# Reading a minibinder interface on the GTPase Obg

A methionine on a surface helix offers a flexible, greasy side chain, with leucines and polar residues nearby. What should a binder set against it? Our target is the OBG-type G domain of the GTPase Obg from Orientia tsutsugamushi.

Target sequence: SDVGLVGLPNAGKSTFLSAITSAKPKIADYPFTTLTPNLGVVYINNNSFVVADIPGLIAGAHLGQGLGDKFLKHIERCRIIVHLLDITAENLLQNYYTIRDELSSYSLSLKDKTEILCFTKTDTQSNEVIMSKLLELQPVINRVIYPISSYTKYGIKKLLANILSELQ

We begin with a 65-residue minibinder that meets this site with two helices.

Starting sequence: GEEREKEFAAREFQLDKFQELYLRKIREQKAANGGELTPEQLKRIYRETKRELAVAFAEWLRENQ

Modelled complex:
């Protein structure tokens, strides 16, 4: 896959994947985990790329379940990480670092990959709240955060264009 | 209807313009500092961004009505 999708369980990953793909997700078996990652193909401007939801990476690391070399190699092939943060969460900064720590514990290549960071569920918040959260987090984590809504499609086209640009 | 569509467009304009202005000011200030922003700089940038957004939004309303 070209793009790895990460975030806490309630970050909206499956909704996002469903919103951006033109084809049904592919399900891949991983013999060393009970989790099945979802794959989707995105078509944009006569180009395409593959997005994978990486739930097994996050769920397995802290439980001592080893992830086998094949799973790690699959994840390391991703060129970009798209990191979803649920804007409604109680502690956004903590949620951000939870995922960053998980990526670092799995491999140095995932730690250092280009990361595109998004606030999800922005349709549930007023513009004032969204602006306030952007003010709070962007300077602290030193990352641009893209506000999106998978429900209304706000920000999705811009995000996909940015992803495609980073892949080329 | 038409009123709801205008409300959505206005909401999107405001959020997009805020982000455009805010991120530009952040980049410029970091370059000037040679490093991270202070809390005072962030508060000033936020206030300036909101003021500039209000002006830009007023113009947008005139052009789209």
């Amino acid at each position: 896959s070209d793009v790895g999708l990460v975030g806490l369980p309630n970050a909206g990953k499956s909704t996002f994947l469903s919103a951006i793909t033109s084809a049904k997700p592919k399900i891949a078996d991983y013999p060393f985990t009970t989790l099945t990652p979802n794959l989707g193909v995105v078509y944009i401007n006569n180009n395409s790329f593959v997005v994978a939801d990486i739930p097994g990476l996050i769920a397995g690391a802290h439980l001592g379940q080893g992830l086998g070399d094949k799973f790690l190699k699959h994840i390391e092939r991703c060129r970009i990480i798209v990191h979803l943060l649920d804007i409604t969460a109680e502690n956004l900064l903590q949620n951000y670092y939870t995922i960053r720590d998980e990526l670092s514990s799995y491999s140095l290549s995932l730690k250092d990959k280009t990361e595109i960071l998004c606030f999800t569920k922005t349709d549930t918040q007023s513009n004032e709240v969204i602006m306030s959260k952007l003010l709070e987090l962007q300077p602290v984590i030193n990352r641009v955060i893209y506000p999106i809504s998978s429900y209304t499609k706000y920000g999705i086209k811009k995000l996909l264009a940015n992803i495609l640009s980073e892949l080329q | 209807g038409e009123e709801r569509e205008k409300e959505f467009a206005a909401r999107e304009f405001q959020l997009d313009k805020f982000q455009e202005l805010y991120l530009r000011k952040i980049r410029e200030q970091k370059a000037a500092n040679g490093g991270e922003l202070t809390p005072e700089q962030l508060k000033r940038i936020y206030r300036e961004t909101k003021r500039e957004l209000a002006v830009a939004f007023a113009e947008w309303l005139r052009e789209n009505q």

Every structure here, like every gain, loss or tie, is a computational estimate rather than a measurement. Each mutant is built on the best design so far, called the parent, and compared with it. All swaps are in the binder, and residues numbered above 65 belong to the target.

## F18W

Would you class F18W as raising, lowering or preserving affinity? Lowering, by prediction. In the binder's first helix, F18 rests against the target's methionine, M131, and its L134. Tryptophan keeps only the M131 contact, and binder Y46 loses its hydrogen bond to target E128. The larger ring probably fits less well, so F18 stays.

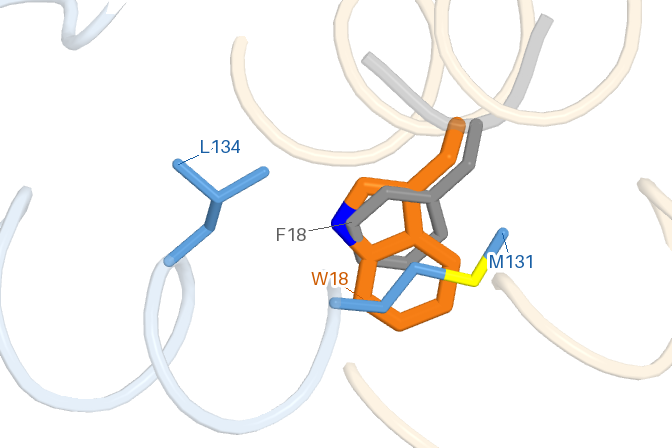
F18W beside target M131 and L134, with the old side chain gray, the new one orange and target residues blue. Throughout, dashed lines are the polar contacts of just the one model drawn; a bond that most other predictions lack is treated as absent in the text.

## R11I

Should R11I be avoided? Yes, predicted binding drops sharply. R11, in the first helix, hydrogen-bonds to the target backbone at T122 and Q125, and both bonds to and lies against N127. With isoleucine, the binder cannot be placed reliably. A short hydrocarbon has neither arginine's reach nor its hydrogen-bond donors, which likely explains the loss.

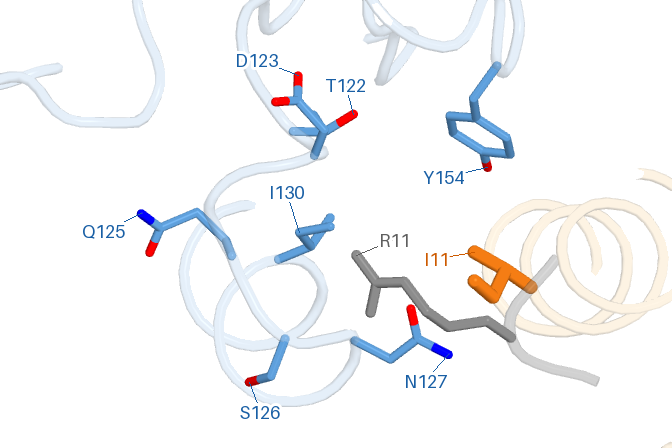
R11I among target residues including T122, Q125 and N127.

## Q19A

Does the Q19A mutant lose affinity? Yes, the computed loss is large. From the first helix, Q19 touches target L134 and hydrogen-bonds to Q138 and the backbone of I145. The mutant yields no trustworthy complex. Alanine's lone methyl presumably gives up those bonds while filling too little space to compensate.

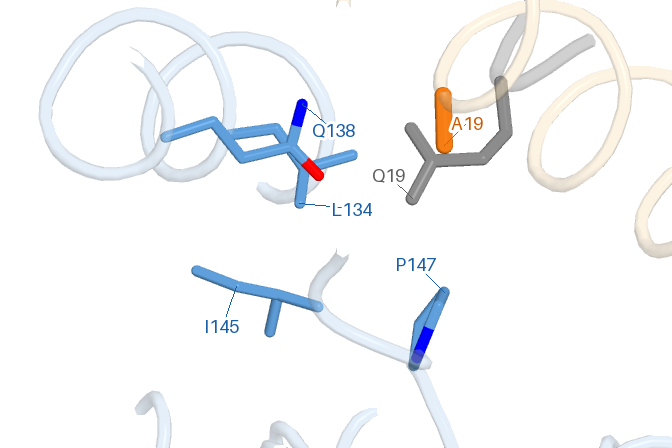
Q19A with target L134, Q138, I145 and P147.

## L23E

Is L23E a stronger or weaker binder than the parent? Weaker, as modelled. Leucine and glutamate both reach from the first helix to V144 on a target strand, but the mutant loses the salt bridge between binder K50 and target E128. A carboxylate is also plausibly a poor neighbor for nonpolar valine.

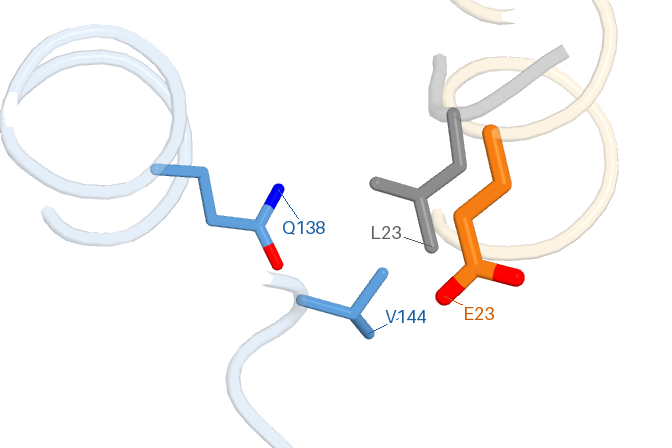
L23E near target Q138 and V144.

## Q14L/Q19H

Does the pair Q14L/Q19H enhance affinity, reduce it or leave it alone? It greatly reduces predicted affinity. In the parent's first helix, Q14 only grazes target N127 and M131, while Q19 bonds to Q138 and I145. The mutant has no dependable bound structure. Histidine is the natural suspect because it replaces the more engaged residue, but the two effects cannot be separated.

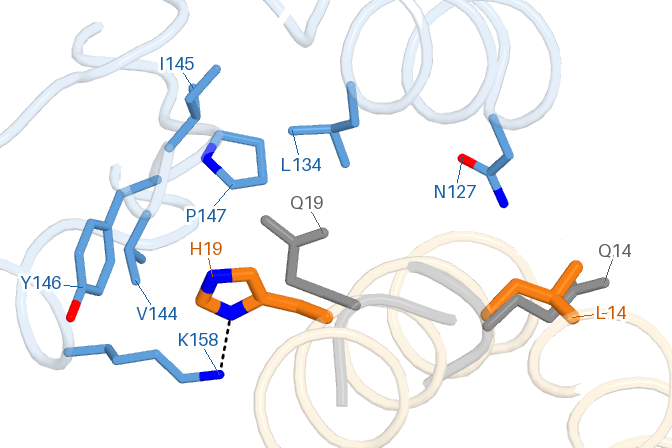
Q14L/Q19H with target residues including N127, L134, I145 and P147.

## N33Q/L42A

Should we steer clear of N33Q/L42A? No, it boosts predicted binding and becomes the parent. Position 33, in the first helix, makes no lasting target contact either way. In the second helix, L42 leans on target P139, whereas alanine only brushes P139 and L135.

Elsewhere, binder Y46 gains contact with M131, while D16 loses its salt bridge to target K158 and Y22 its hydrogen bond to the L135 backbone. These mixed changes do not readily explain the gain, and neither swap can claim it alone.

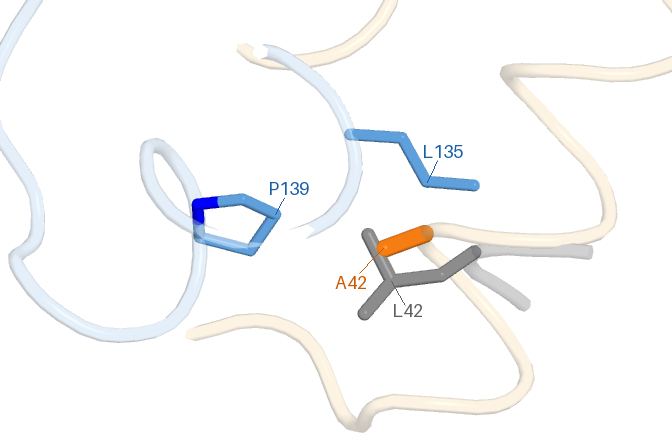
L42A beside target L135 and P139.

## K6R

Does K6R cost any affinity? No, computed affinity is about the same. Neither lysine nor arginine steadily engages the target from this spot early in the first helix, and the positive charge is conserved. The parent keeps K6.

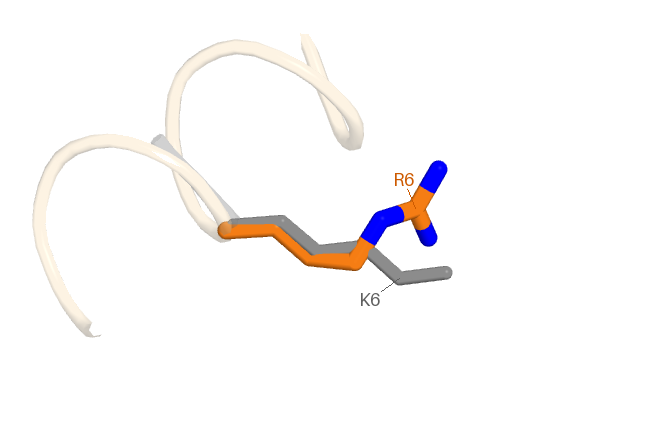
K6R, with no target residue close enough to draw.

## L23E on the N33Q/L42A parent

On this parent, does L23E bind more strongly or more weakly? More weakly again, by prediction. Both side chains touch target V144, and this time no contact is lost elsewhere. That points toward a local cause, probably the cost of partly shielding a charge from water.

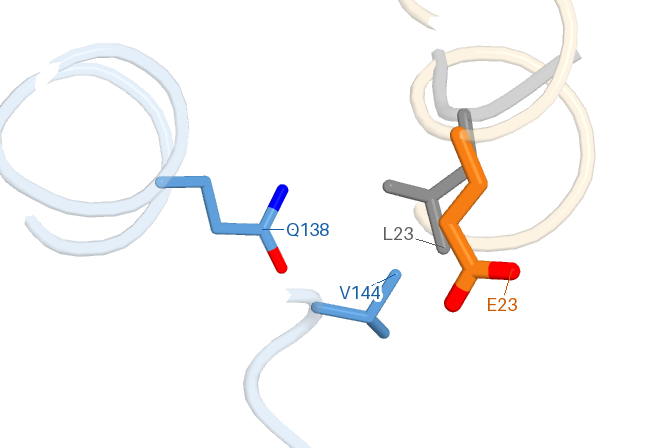
L23E with target Q138 and V144.

## F18L

Is F18L helpful, harmful or neutral? Harmful to modelled affinity. Leucine holds target M131 but lets go of L134. Binder Y46 and K50 also leave M131, and K50 loses its salt bridge to E128, although Q14 gains a hydrogen bond to target N127. The phenyl ring may help organize its neighbors around the methionine.

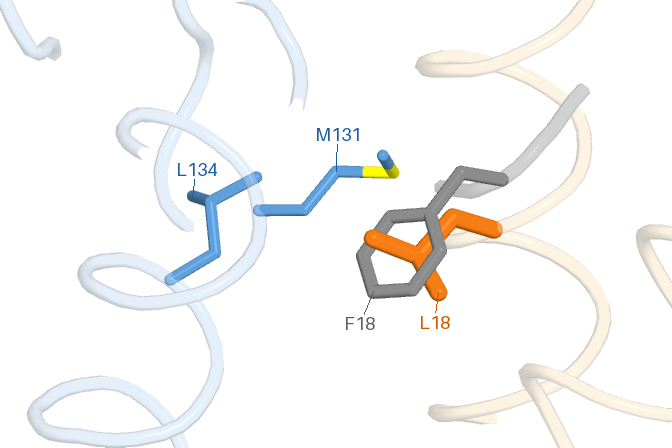
F18L next to target M131 and L134.

## Q19V

Is Q19V a swap to avoid? No, predicted binding rises greatly, and valine is carried forward. Glutamine's hydrogen bonds to target Q138 and I145 and its L134 contact give way to packing against P147, on a strand. Binder Y22 now meets Q138, and I26 meets P139.

So those hydrogen bonds are dispensable, given a suitable replacement. A compact, branched hydrocarbon seems to fill space that alanine could not, without glutamine's cost of shedding water.

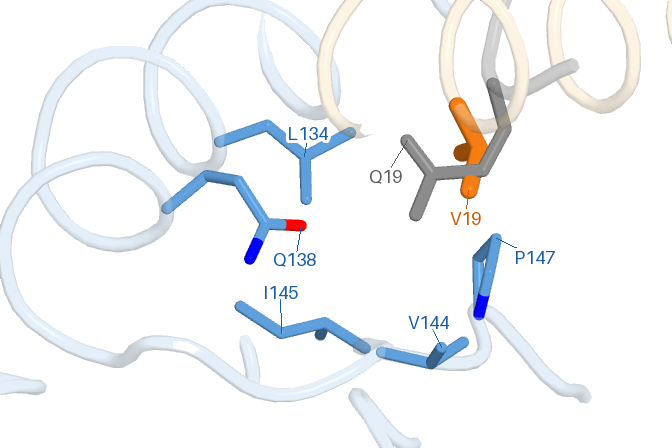
Q19V amid target L134, Q138, V144, I145 and P147.

## I26L

Does I26L give up affinity? Yes, the prediction shows a loss. I26, in the first helix, spans target Q138 and P139, while leucine retains only Q138. The two side chains are isomers, so the position of the branch appears to matter.

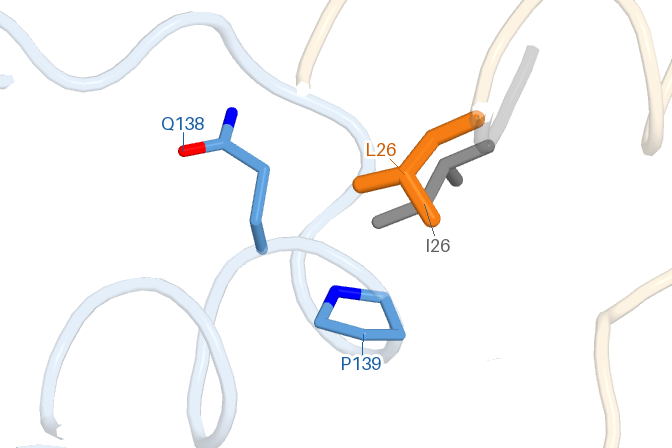
I26L facing target Q138 and P139.

## F18G

Which binds more strongly, F18G or the parent? The parent, by a wide computed margin. Glycine loses target L134 and scarcely reaches M131. Binder Y22 picks up M131, but K50 loses it and I26 loses P139. Removing the ring likely leaves a cavity, and glycine may also loosen the helix.

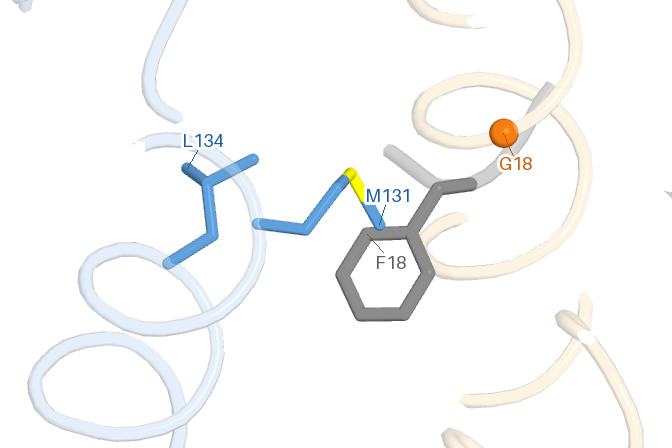
F18G with target M131 and L134.

## Y22F

Where does Y22F belong, among the gains, losses or ties? Among the predicted gains, and it becomes the parent. Phenylalanine keeps this first-helix position's contacts with target L134, L135 and Q138 and adds P139. Binder L15 gains packing on N127 and M131 while losing P147.

The tyrosine's hydrogen bond to the target had already disappeared with N33Q/L42A. Dropping the hydroxyl plausibly lets the ring settle into a largely nonpolar patch.

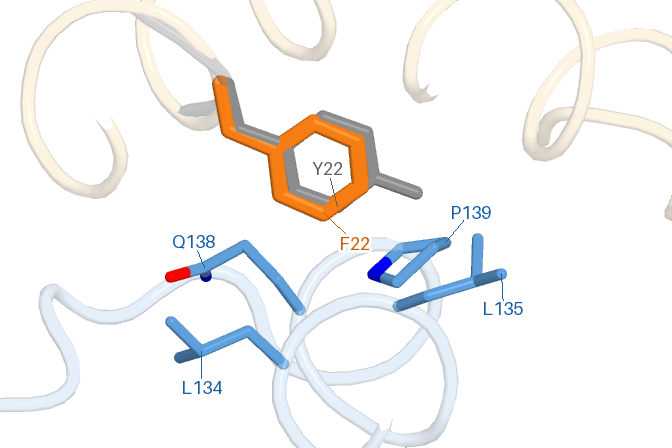
Y22F against target L134, L135, Q138 and P139.

## L15F

Should a designer pass over L15F? Yes, expected binding falls steeply. L15, in the first helix, nestles among target N127, I130, M131 and Y154. With phenylalanine, no convincing binding arrangement emerges, suggesting that this space is too tight for a rigid ring.

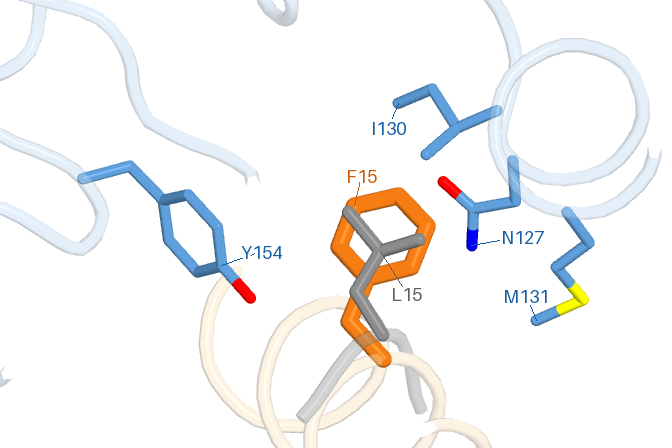
L15F among target N127, I130, M131 and Y154.

## R27H

Is affinity lost with R27H? No, it is roughly preserved in the prediction. R27, in the first helix, only skims target N142 and V144, and histidine makes no persistent contact. There was apparently little to lose, and the parent keeps arginine.

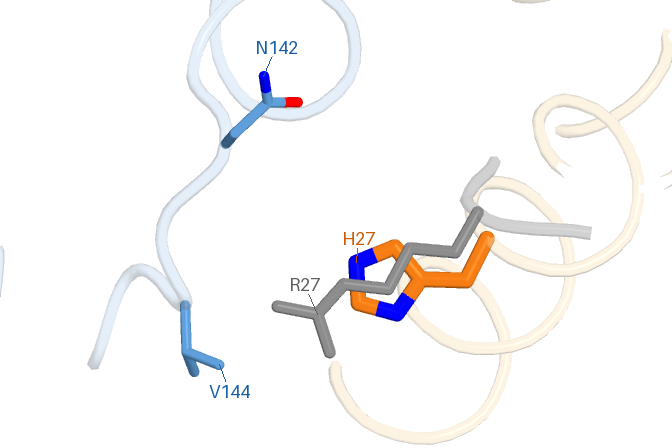
R27H near target N142 and V144.

## F8M

Is F8M stronger or weaker than the parent? Neither, as modelled binding is about on par. F8, early in the first helix, makes glancing contact with target T152, and methionine finds no regular partner. The position seems peripheral, and F8 stays.

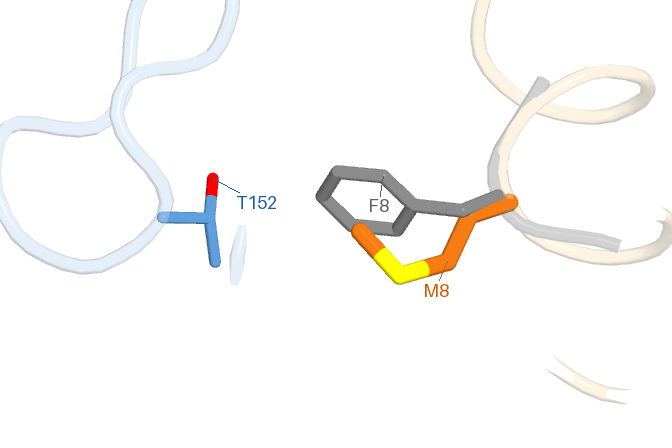
F8M near target T152.

## The best design and what the target wants

The best design carries Q19V/Y22F/N33Q/L42A. Its predicted binding is far better than that of the starting design, and its interface is modelled with confidence.

Final sequence: GEEREKEFAAREFQLDKFVELFLRKIREQKAAQGGELTPEQAKRIYRETKRELAVAFAEWLRENQ

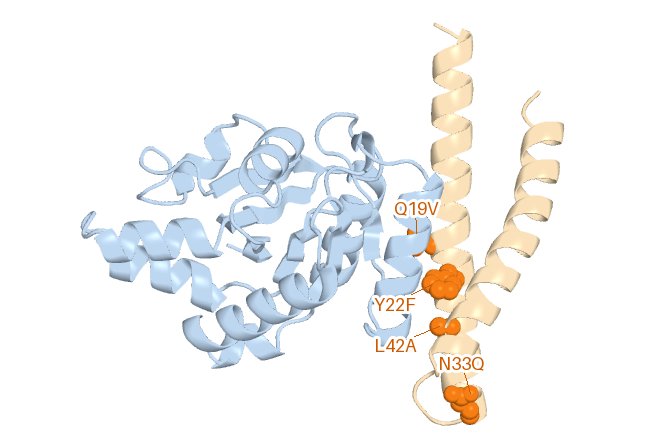
The final complex, with the target pale blue, the binder pale orange and side chains that differ from the start as orange spheres.

The predictions favor a closely fitted nonpolar face along the target helix bearing M131, L134 and L135. That means leucine at binder position 15 and phenylalanine at 18 and 22. Valine at 19 and leucine at 23 extend the face to target P147 and V144, and isoleucine at 26 covers Q138 and P139.

At the polar edge, they favor arginine at 11, bonded to N127 and the target backbone. The modelled interface also has binder Y46, K50 and L53 around M131, K50 paired with E128, and E12 and D16 against Y154, though no mutant tests these positions.

The predictions argue against isoleucine at 11, a ring at 15, a larger or smaller side chain at 18, alanine at 19, glutamate at 23 and leucine at 26. Positions 6, 8 and 27 tolerate the swaps tried. Within the central patch, being hydrophobic is not enough, and the favored side chain is the one whose size and shape suit its place.